# Designing a helical minibinder against a CZB domain

The site posed a problem of mixed chemistry: its helices placed greasy side chains right beside acids, bases and amides. A binder had to cover the nonpolar surface without leaving nearby polar groups short of partners. The target was a CZB domain-containing protein from Oceanospirillaceae, and the binder was a 93-residue minibinder.

Target sequence: MCIVIDHSAADSFIESVKLDHVIWKNDVYRGIVTGKLNDFSALADHTSCRLGNWYYNGIGRDKYSQLPSFNSLDAPHERVHSSGLAAVEAARSGDMKSAASHLALMESASLEVATVLDRLNTEFKNS

Starting binder: MNYDNKLLKKALKFLQKAQQLFAKAFIKFLKKYAEGQSQDSSDDDDDDDDDDDDDDFGISAKDFFEFIMFFFELFFRKPRKAKKIKDFLRRRQ

In silico complex, binder last:
Amino acid sequence: MCIVIDHSAADSFIESVKLDHVIWKNDVYRGIVTGKLNDFSALADHTSCRLGNWYYNGIGRDKYSQLPSFNSLDAPHERVHSSGLAAVEAARSGDMKSAASHLALMESASLEVATVLDRLNTEFKNS
Amino acid sequence: MNYDNKLLKKALKFLQKAQQLFAKAFIKFLKKYAEGQSQDSSDDDDDDDDDDDDDDFGISAKDFFEFIMFFFELFFRKPRKAKKIKDFLRRRQ
């Protein structure tokens, strides 16, 4: 298998996972804005989303677990999902101050995830 | 070819930045909303003026949310959802 094909597949996966998390966060915001928080049933925790399955059970662990940034991904990724769910839960109970705080944590963790994913992609291309 | 990956990467970066700006405005909005609930802002203020002096970052949370949802709906090609969200935002304002 040619290295160019592997790099192209890795680029596509990284981009699609970033998009997944944009969509996931948008669903958090939509739930809070619309008040239809129980429609949030598709919110996966960080182990069962596409990135999580890739990381724990998929090609990610097999191919990338030795790259320096691989182990740096798990904690901020978990914080995105846990903070997003906490924001929805706070909003459901009417606590918008806590919801705002949880959203800020979710966004900070999300930025970290995106940064780590970019670094991981660069490391993969350079190896 | 390389141009389509490059264009998709730029589009994703733009979307991520737009969502970041929305998140900033939305979080600020929720904090102000929570302060109003705390102060019991049930007073009927005769706010008929348009003094917009303290909005120096330029965008209301409502307008920014509609901008972001417009791009999300274009990207996902679901215009029906965009209309629903706009109606909901209009009602919550």

All structures and binding changes described here were predicted by a computational model, not observed in experiments.

At the start, binder helix 1 ran from target E15 and L19, past Y29, to M96 and A100. Helix 3 added phenylalanines against target L19, I23, N26 and V33. Each design applied swaps to the binder and was compared with the reference, the best design up to that point.

## Design 1: A23I+F65K+F72H

The calculation strongly disfavored A23I+F65K+F72H. Binder A23 had sat against target Y29 and E107, F65 against target V33, and F72 against target N26. Isoleucine may have crowded a small space while lysine and histidine reduced nonpolar cover, but no reliable pose emerged to confirm this. The starting binder remained the reference.

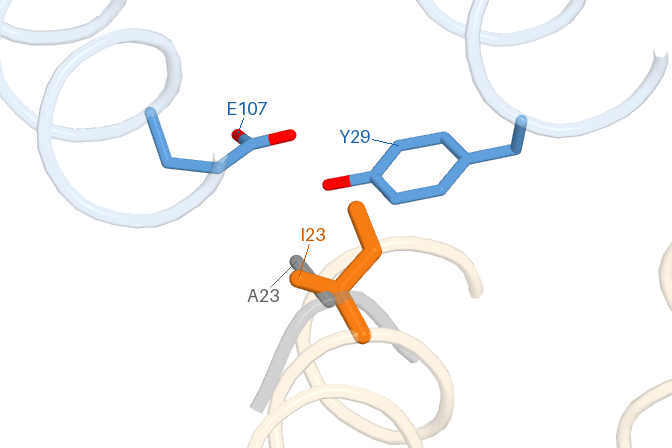
A23I beside target Y29 and E107, with the old side chain gray, the new one orange and target residues blue. Dashes in these pictures mark polar contacts in a single prediction; the discussion ignores those that don't recur across predictions.

## Design 2: L30F+I85Q

With L30F+I85Q, the modelled interaction got weaker. Binder L30 had rested on target M96 and A100, whereas I85 had no consistent contact. A rigid ring may have fitted that patch less well than leucine, though the pose was too uncertain to tell. Neither swap was kept.

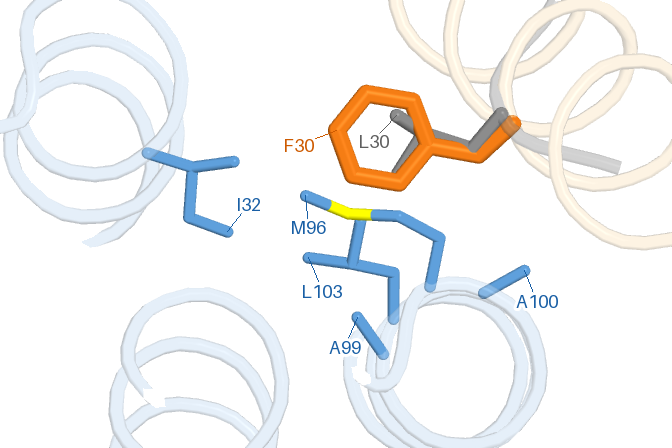
L30F near target M96, A100 and L103.

## Design 3: L30Q+A34V+F75Y

L30Q+A34V+F75Y was heavily disfavored and dropped. The model could not place this binder with confidence. Glutamine brought an amide to the position facing target M96, valine added bulk where alanine had met target M96 and K97, and tyrosine added a hydroxyl to the ring that had covered target L19. Any of these could have disturbed nonpolar packing.

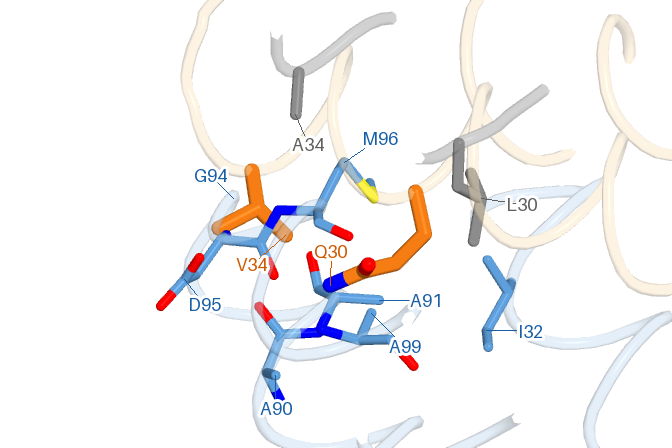
L30Q and A34V laid onto the earlier design's pose, near target I32, M96 and A99.

## Design 4: A23K+L30Y+I85L

A23K+L30Y+I85L made the modelled interaction much weaker and was discarded. Binder position 85 had been out of steady contact, so suspicion fell on the larger side chains facing target Y29 and M96. Lysine could in principle have paired with target E107, but no dependable pose showed it doing so.

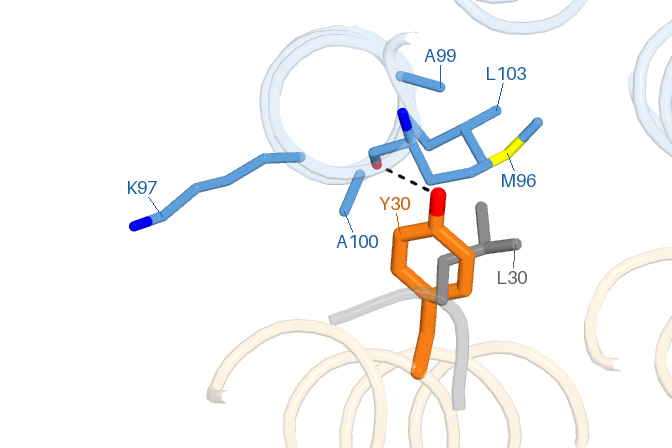
L30Y near target M96, A100 and L103.

## Design 5: Q19E+I27R+R92Y

Q19E+I27R+R92Y was disfavored by a wide margin, leaving the reference unchanged. Binder Q19 had hydrogen-bonded to target K25 and the backbone of target V22; glutamate lacks the amide's ability to donate such a bond. I27R put charge where isoleucine had covered target L103 and A104, while R92 had no regular partner. Without a trustworthy pose, these remained possible causes only.

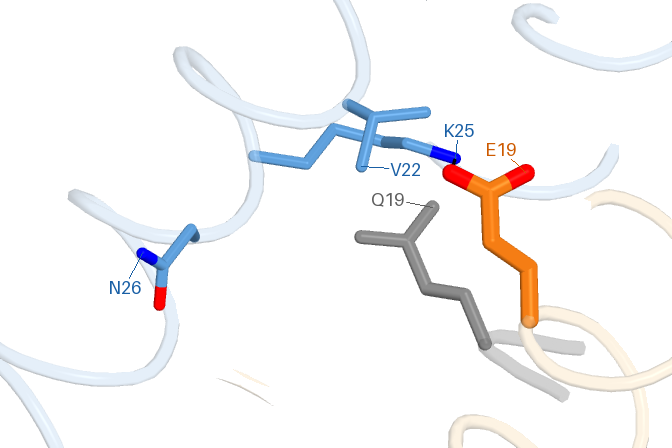
Q19E near target V22, K25 and N26.

## Design 6: N5L+L12R

The calculation favored N5L+L12R, which became the reference. Binder N5 had made no steady contact, but leucine there lay against target D11, S12 and E15. The new R12 still packed against target K18 and L19 and added a salt bridge to target E15, despite the like charge of K18 nearby. Arginine plausibly suited this mixed surface by offering both a greasy stem and a charged tip. The pose shifted, bringing binder Q16 onto target V22.

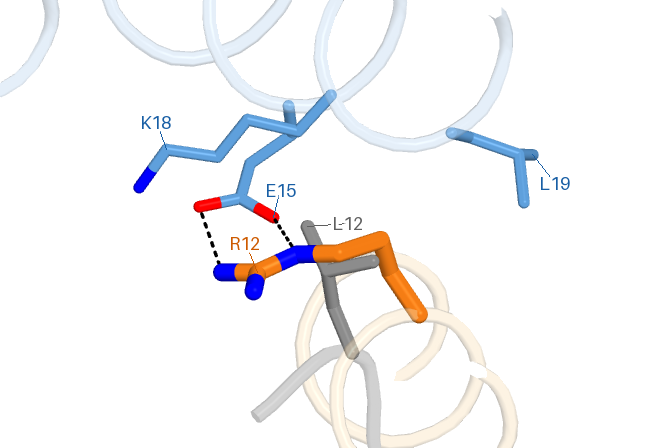
L12R with target E15, K18 and L19.

## Design 7: L5E+F26A

After L5E+F26A, the modelled interaction was far weaker, and both swaps were dropped. Binder F26 had spanned target Y29, I32, V33 and L103, a patch alanine could hardly fill. Glutamate at binder position 5 risked repulsion from target D11 and E15. The pose was unreliable, and the two effects could not be separated.

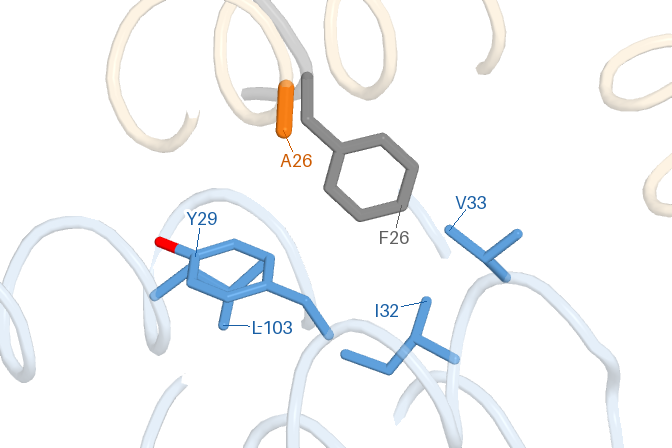
F26A with target Y29, I32, V33 and L103.

## Design 8: Y3T+Q19Y+A34W

Y3T+Q19Y+A34W was strongly disfavored and set aside. Binder Y3 had no lasting contact to lose. Tyrosine, however, replaced the amide bonded to target V22 and K25, and tryptophan replaced a methyl group against target K97. Crowding was a reasonable guess, although the model settled on no convincing arrangement.

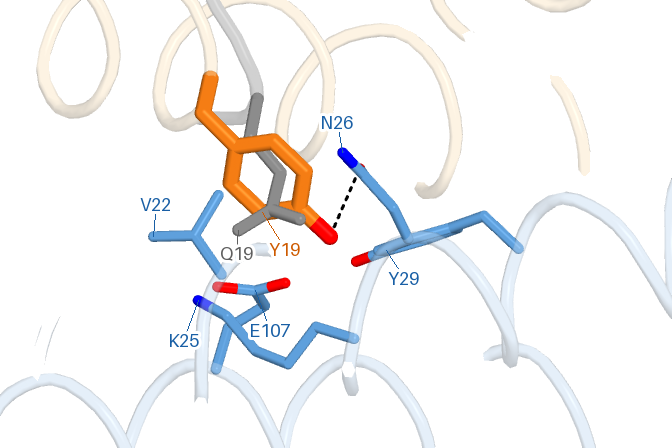
Q19Y near target V22, K25, N26 and Y29.

## Design 9: L30V+F76L

The modelled interaction weakened with L30V+F76L, so the reference stood. Binder V30 still reached target M96 and A100, but L76 lost the contact phenylalanine had made with target I23. The pose moved, and binder Y33 left target M96. The smaller side chains apparently covered the surface less fully.

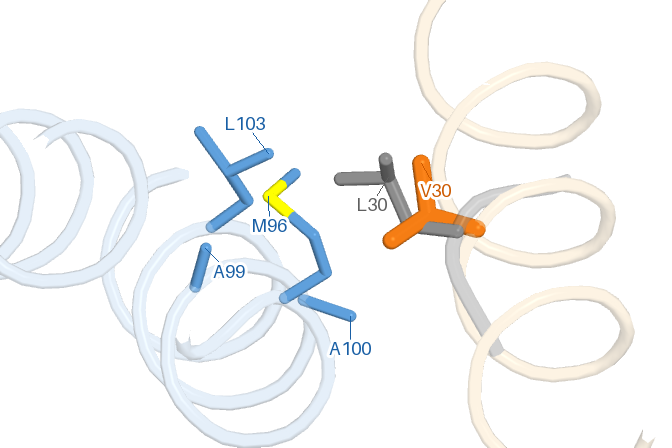
L30V near target M96, A100 and L103.

## Design 10: F76W+P79L

F76W+P79L strengthened the modelled interaction and was carried forward. In a shifted pose, binder W76 only grazed target N26 and R30, while L79 took over target I23, making a contact that proline had not. Leucine may also have steadied helix 3 by restoring the backbone NH that proline lacks. Elsewhere, binder I27, F75 and A82 gained contacts with target A100, N26 and L19, respectively.

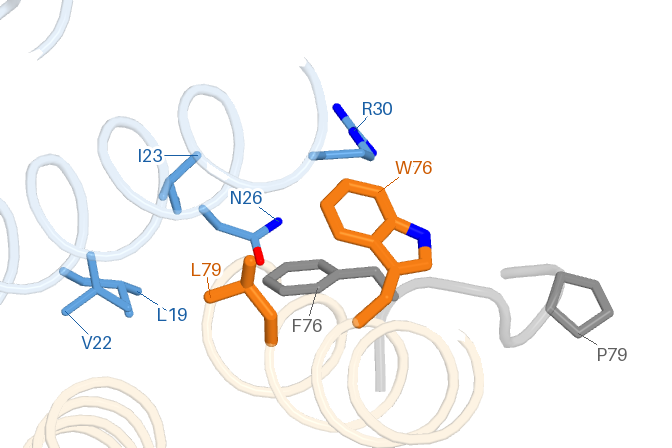
F76W and P79L with target I23, N26 and R30.

## Design 11: F22D+Q93K

The calculation disfavored F22D+Q93K, and neither swap was retained. Binder F22 had leaned on target Y29, and aspartate made no steady contact in its place. K93, in a binder loop, lost a faint touch on target S12. Binder W76 settled onto target R30, but I27 left target A100. Replacing a ring with a short acid seemed the likelier cost.

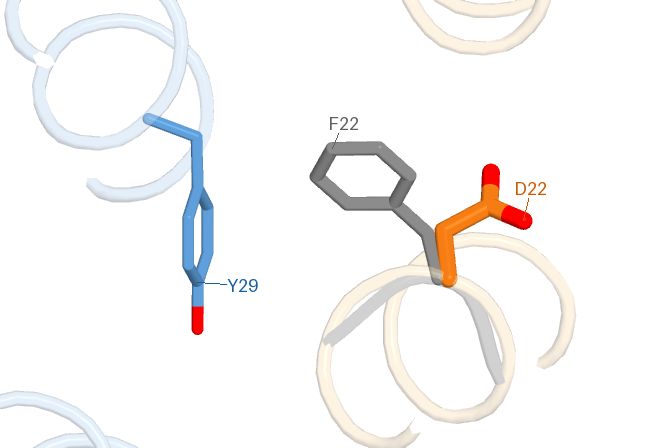
F22D beside target Y29.

## Design 12: A82I+R90Q

A82I+R90Q was favored and became the reference. Binder R90 had held its positive charge close to target R50; glutamine kept the packing and formed a hydrogen bond instead. Relief of repulsion was the likelier explanation, since I82 only brushed target L19, which alanine had already contacted. Binder K83 and K86 lost packing against target I23 and S16, respectively.

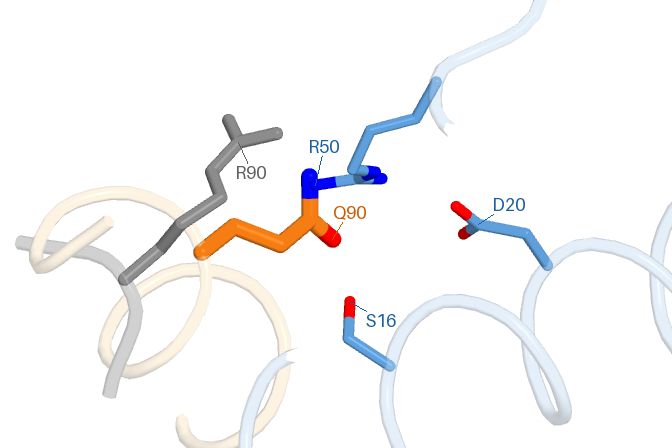
R90Q near target S16, D20 and R50.

## Design 13: F75L+I82L+K86L

With F75L+I82L+K86L, the modelled interaction grew stronger, and the reference took all three swaps. Binder L75 kept target N26 but let go of target V22, and L82 sat more fully on target L19. Binder K86 had touched target L19 and formed a salt bridge with target D20, but lay near the like charge of target R50. Leucine gave up both charge interactions and packed against target E15 and S16, perhaps a net benefit.

Elsewhere, binder M69 reached target V33 and T34, and binder Q19 moved a hydrogen bond from target K25 to N26. Binder F22 left target Y29, and A23 left target E107. No single swap could be credited.

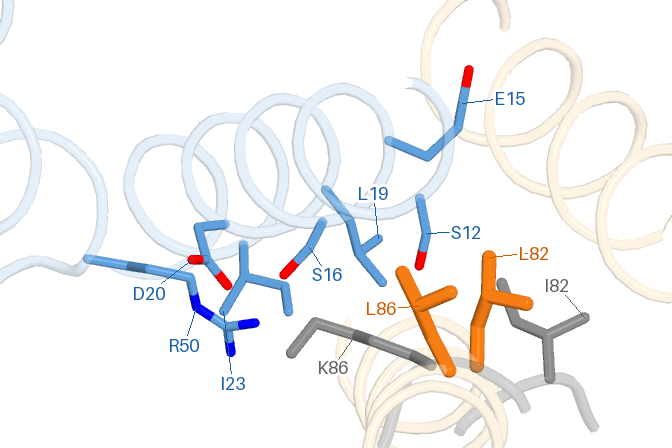
K86L and I82L near target E15, S16, L19, D20 and R50.

## Design 14: R12Y+L75R+D87L

R12Y+L75R+D87L sharply weakened the modelled interaction and was rejected. Two salt bridges disappeared, binder R12 to target E15 and binder D87 to target R50. In the shifted pose, Y12 lay on target K18 and V22, L87 scarcely reached target S16, and R75 lost target N26. New packing, including binder F22 on target Y29, apparently did not make up for those losses.

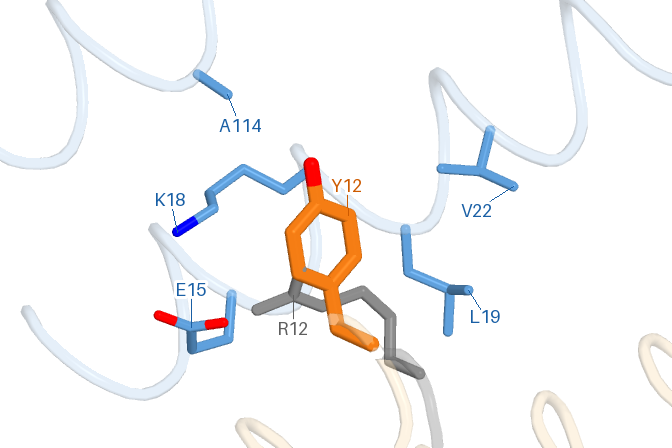
R12Y near target E15, K18, L19 and V22.

## Design 15: F26L+F65L

F26L+F65L left the modelled interaction about the same, and the reference stayed. Binder L26 held target Y29 and V33 but no longer reached I32 or L103, while binder L65 lost target V33. The contacts did not explain why these losses cost so little.

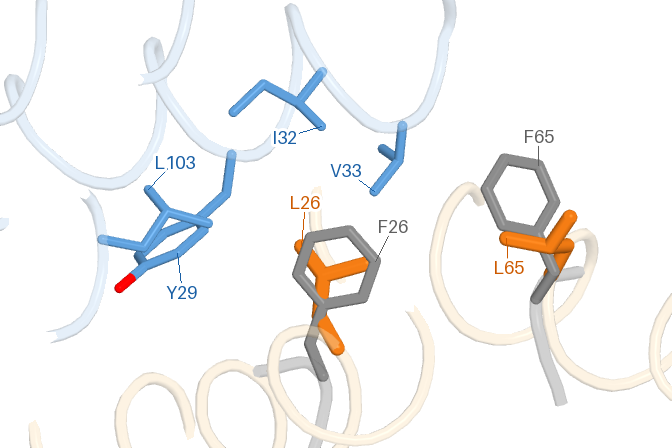
F26L and F65L with target Y29, I32, V33 and L103.

## Design 16: L30K+E73D

The calculation heavily disfavored L30K+E73D, which was not kept. Binder K30 hardly met target M96 and lost A100, and binder F26, K31 and A34 each lost a contact too. Binder D73 gave up packing against target R30 but preserved the salt bridge. Charge on the nonpolar patch therefore looked like the main problem.

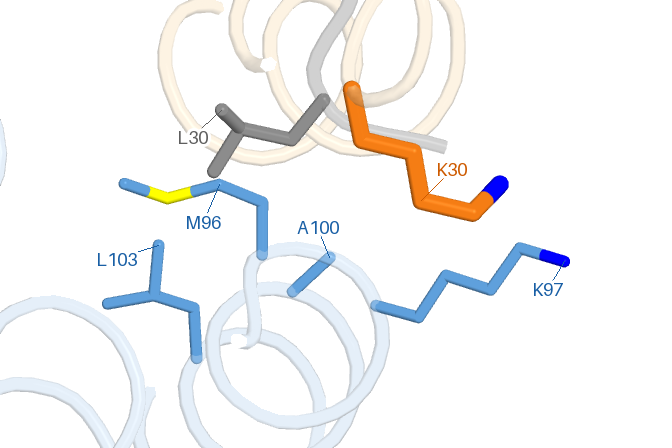
L30K near target M96, K97, A100 and L103.

## Design 17: F65W+L82A

The modelled interaction was essentially unchanged by F65W+L82A, so neither swap was adopted. Binder W65 stayed on target V33 and added a hydrogen bond to its backbone. Binder A82 still touched target L19, and binder L86 moved onto L19 from target E15. Both swapped positions seemed tolerant of size, unless opposing effects cancelled.

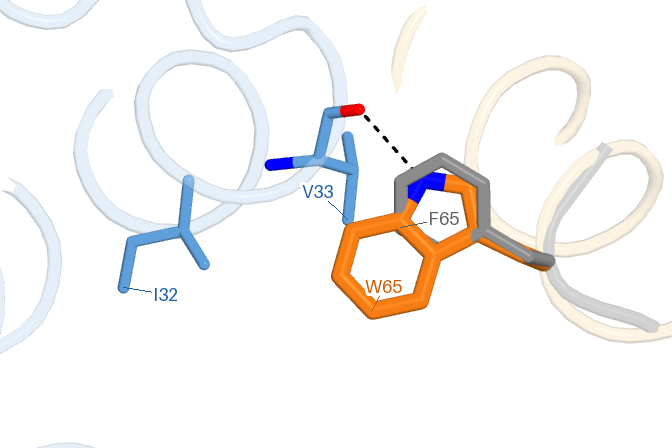
F65W beside target I32 and V33.

## Design 18: Y3R+E73D

Y3R+E73D was neither favored nor disfavored, and the reference held. Binder position 3 remained out of steady contact. The shorter D73 lost its salt bridge and only skimmed target R30, at little apparent cost. This pointed more firmly to L30K as the liability in design 16.

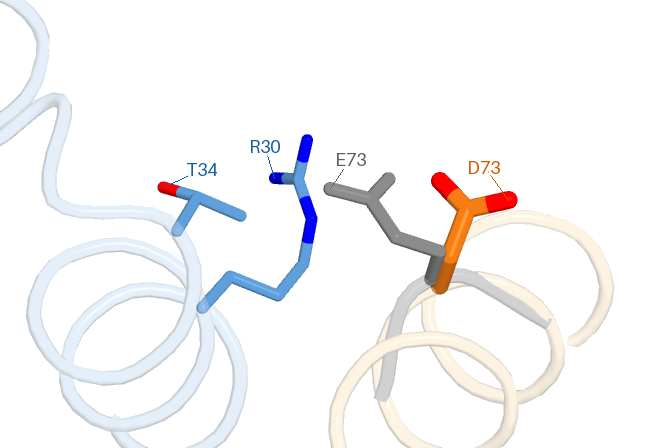
E73D near target R30 and T34.

## Design 19: Q16M+W76M

Q16M+W76M gave a weaker modelled interaction and was dropped. Binder M16 stayed on target V22, while M76 traded tryptophan's contact with target R30 for I23 and N26. Binder K9 gained a salt bridge to target D11, but L5 lost target S12 and E15, and binder Q19 lost its bond to the target V22 backbone. The cost may have come from this loosening along helix 1, from losing the ring against target R30, or both.

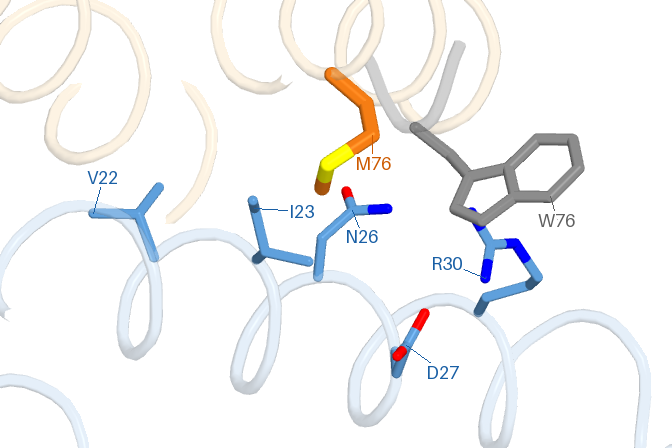
W76M near target I23, N26 and R30.

## The final design

Design 13 was the best overall. It differed from the start by N5L+L12R+F75L+F76W+P79L+A82L+K86L+R90Q, and the calculation favored it strongly over the starting binder, with a confidently predicted interface.

Final sequence: MNYDLKLLKKARKFLQKAQQLFAKAFIKFLKKYAEGQSQDSSDDDDDDDDDDDDDDFGISAKDFFEFIMFFFELLWRKLRKLKKILDFLQRRQ

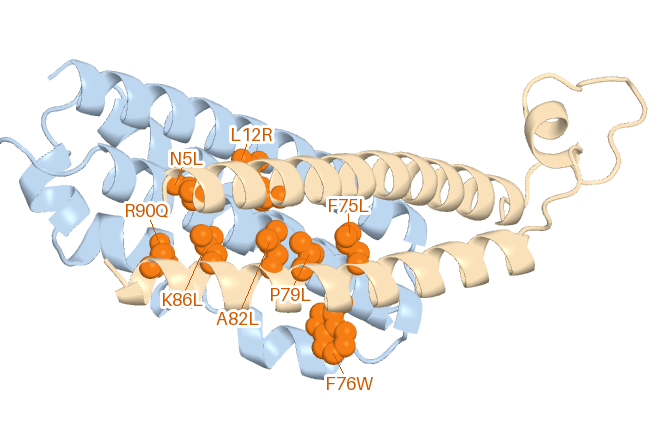
The final complex, with the target pale blue, the binder pale orange and side chains that differ from the start as orange spheres.

## What the predictions favored at this site

Because swaps always came in groups, these preferences were inferences. On binder helix 1, the predictions favored L30 against target M96 and A100, I27 against target L103, and a sizeable nonpolar residue, phenylalanine or leucine, at position 26 against target Y29 and V33. Every design that replaced L30, or enlarged binder A23 or A34, was disfavored. So were those replacing binder Q19, whose amide ended up bonded to target V22 and N26. Near the helix's start, binder L5 and R12 suited the surface around target E15.

On binder helix 3, the predictions favored leucines at 75, 79 and 86 along the target helix from E15 to N26, with W76 against target R30. Target R50 was best met by an acid and an amide, binder D87 and Q90. Binder positions 3, 65, 73 and 82 allowed some variation. The changes to avoid were charge on the nonpolar patches, bulk at the alanine contacts, loss of the salt bridges to target E15 and R50, and additional positive charge beside R50.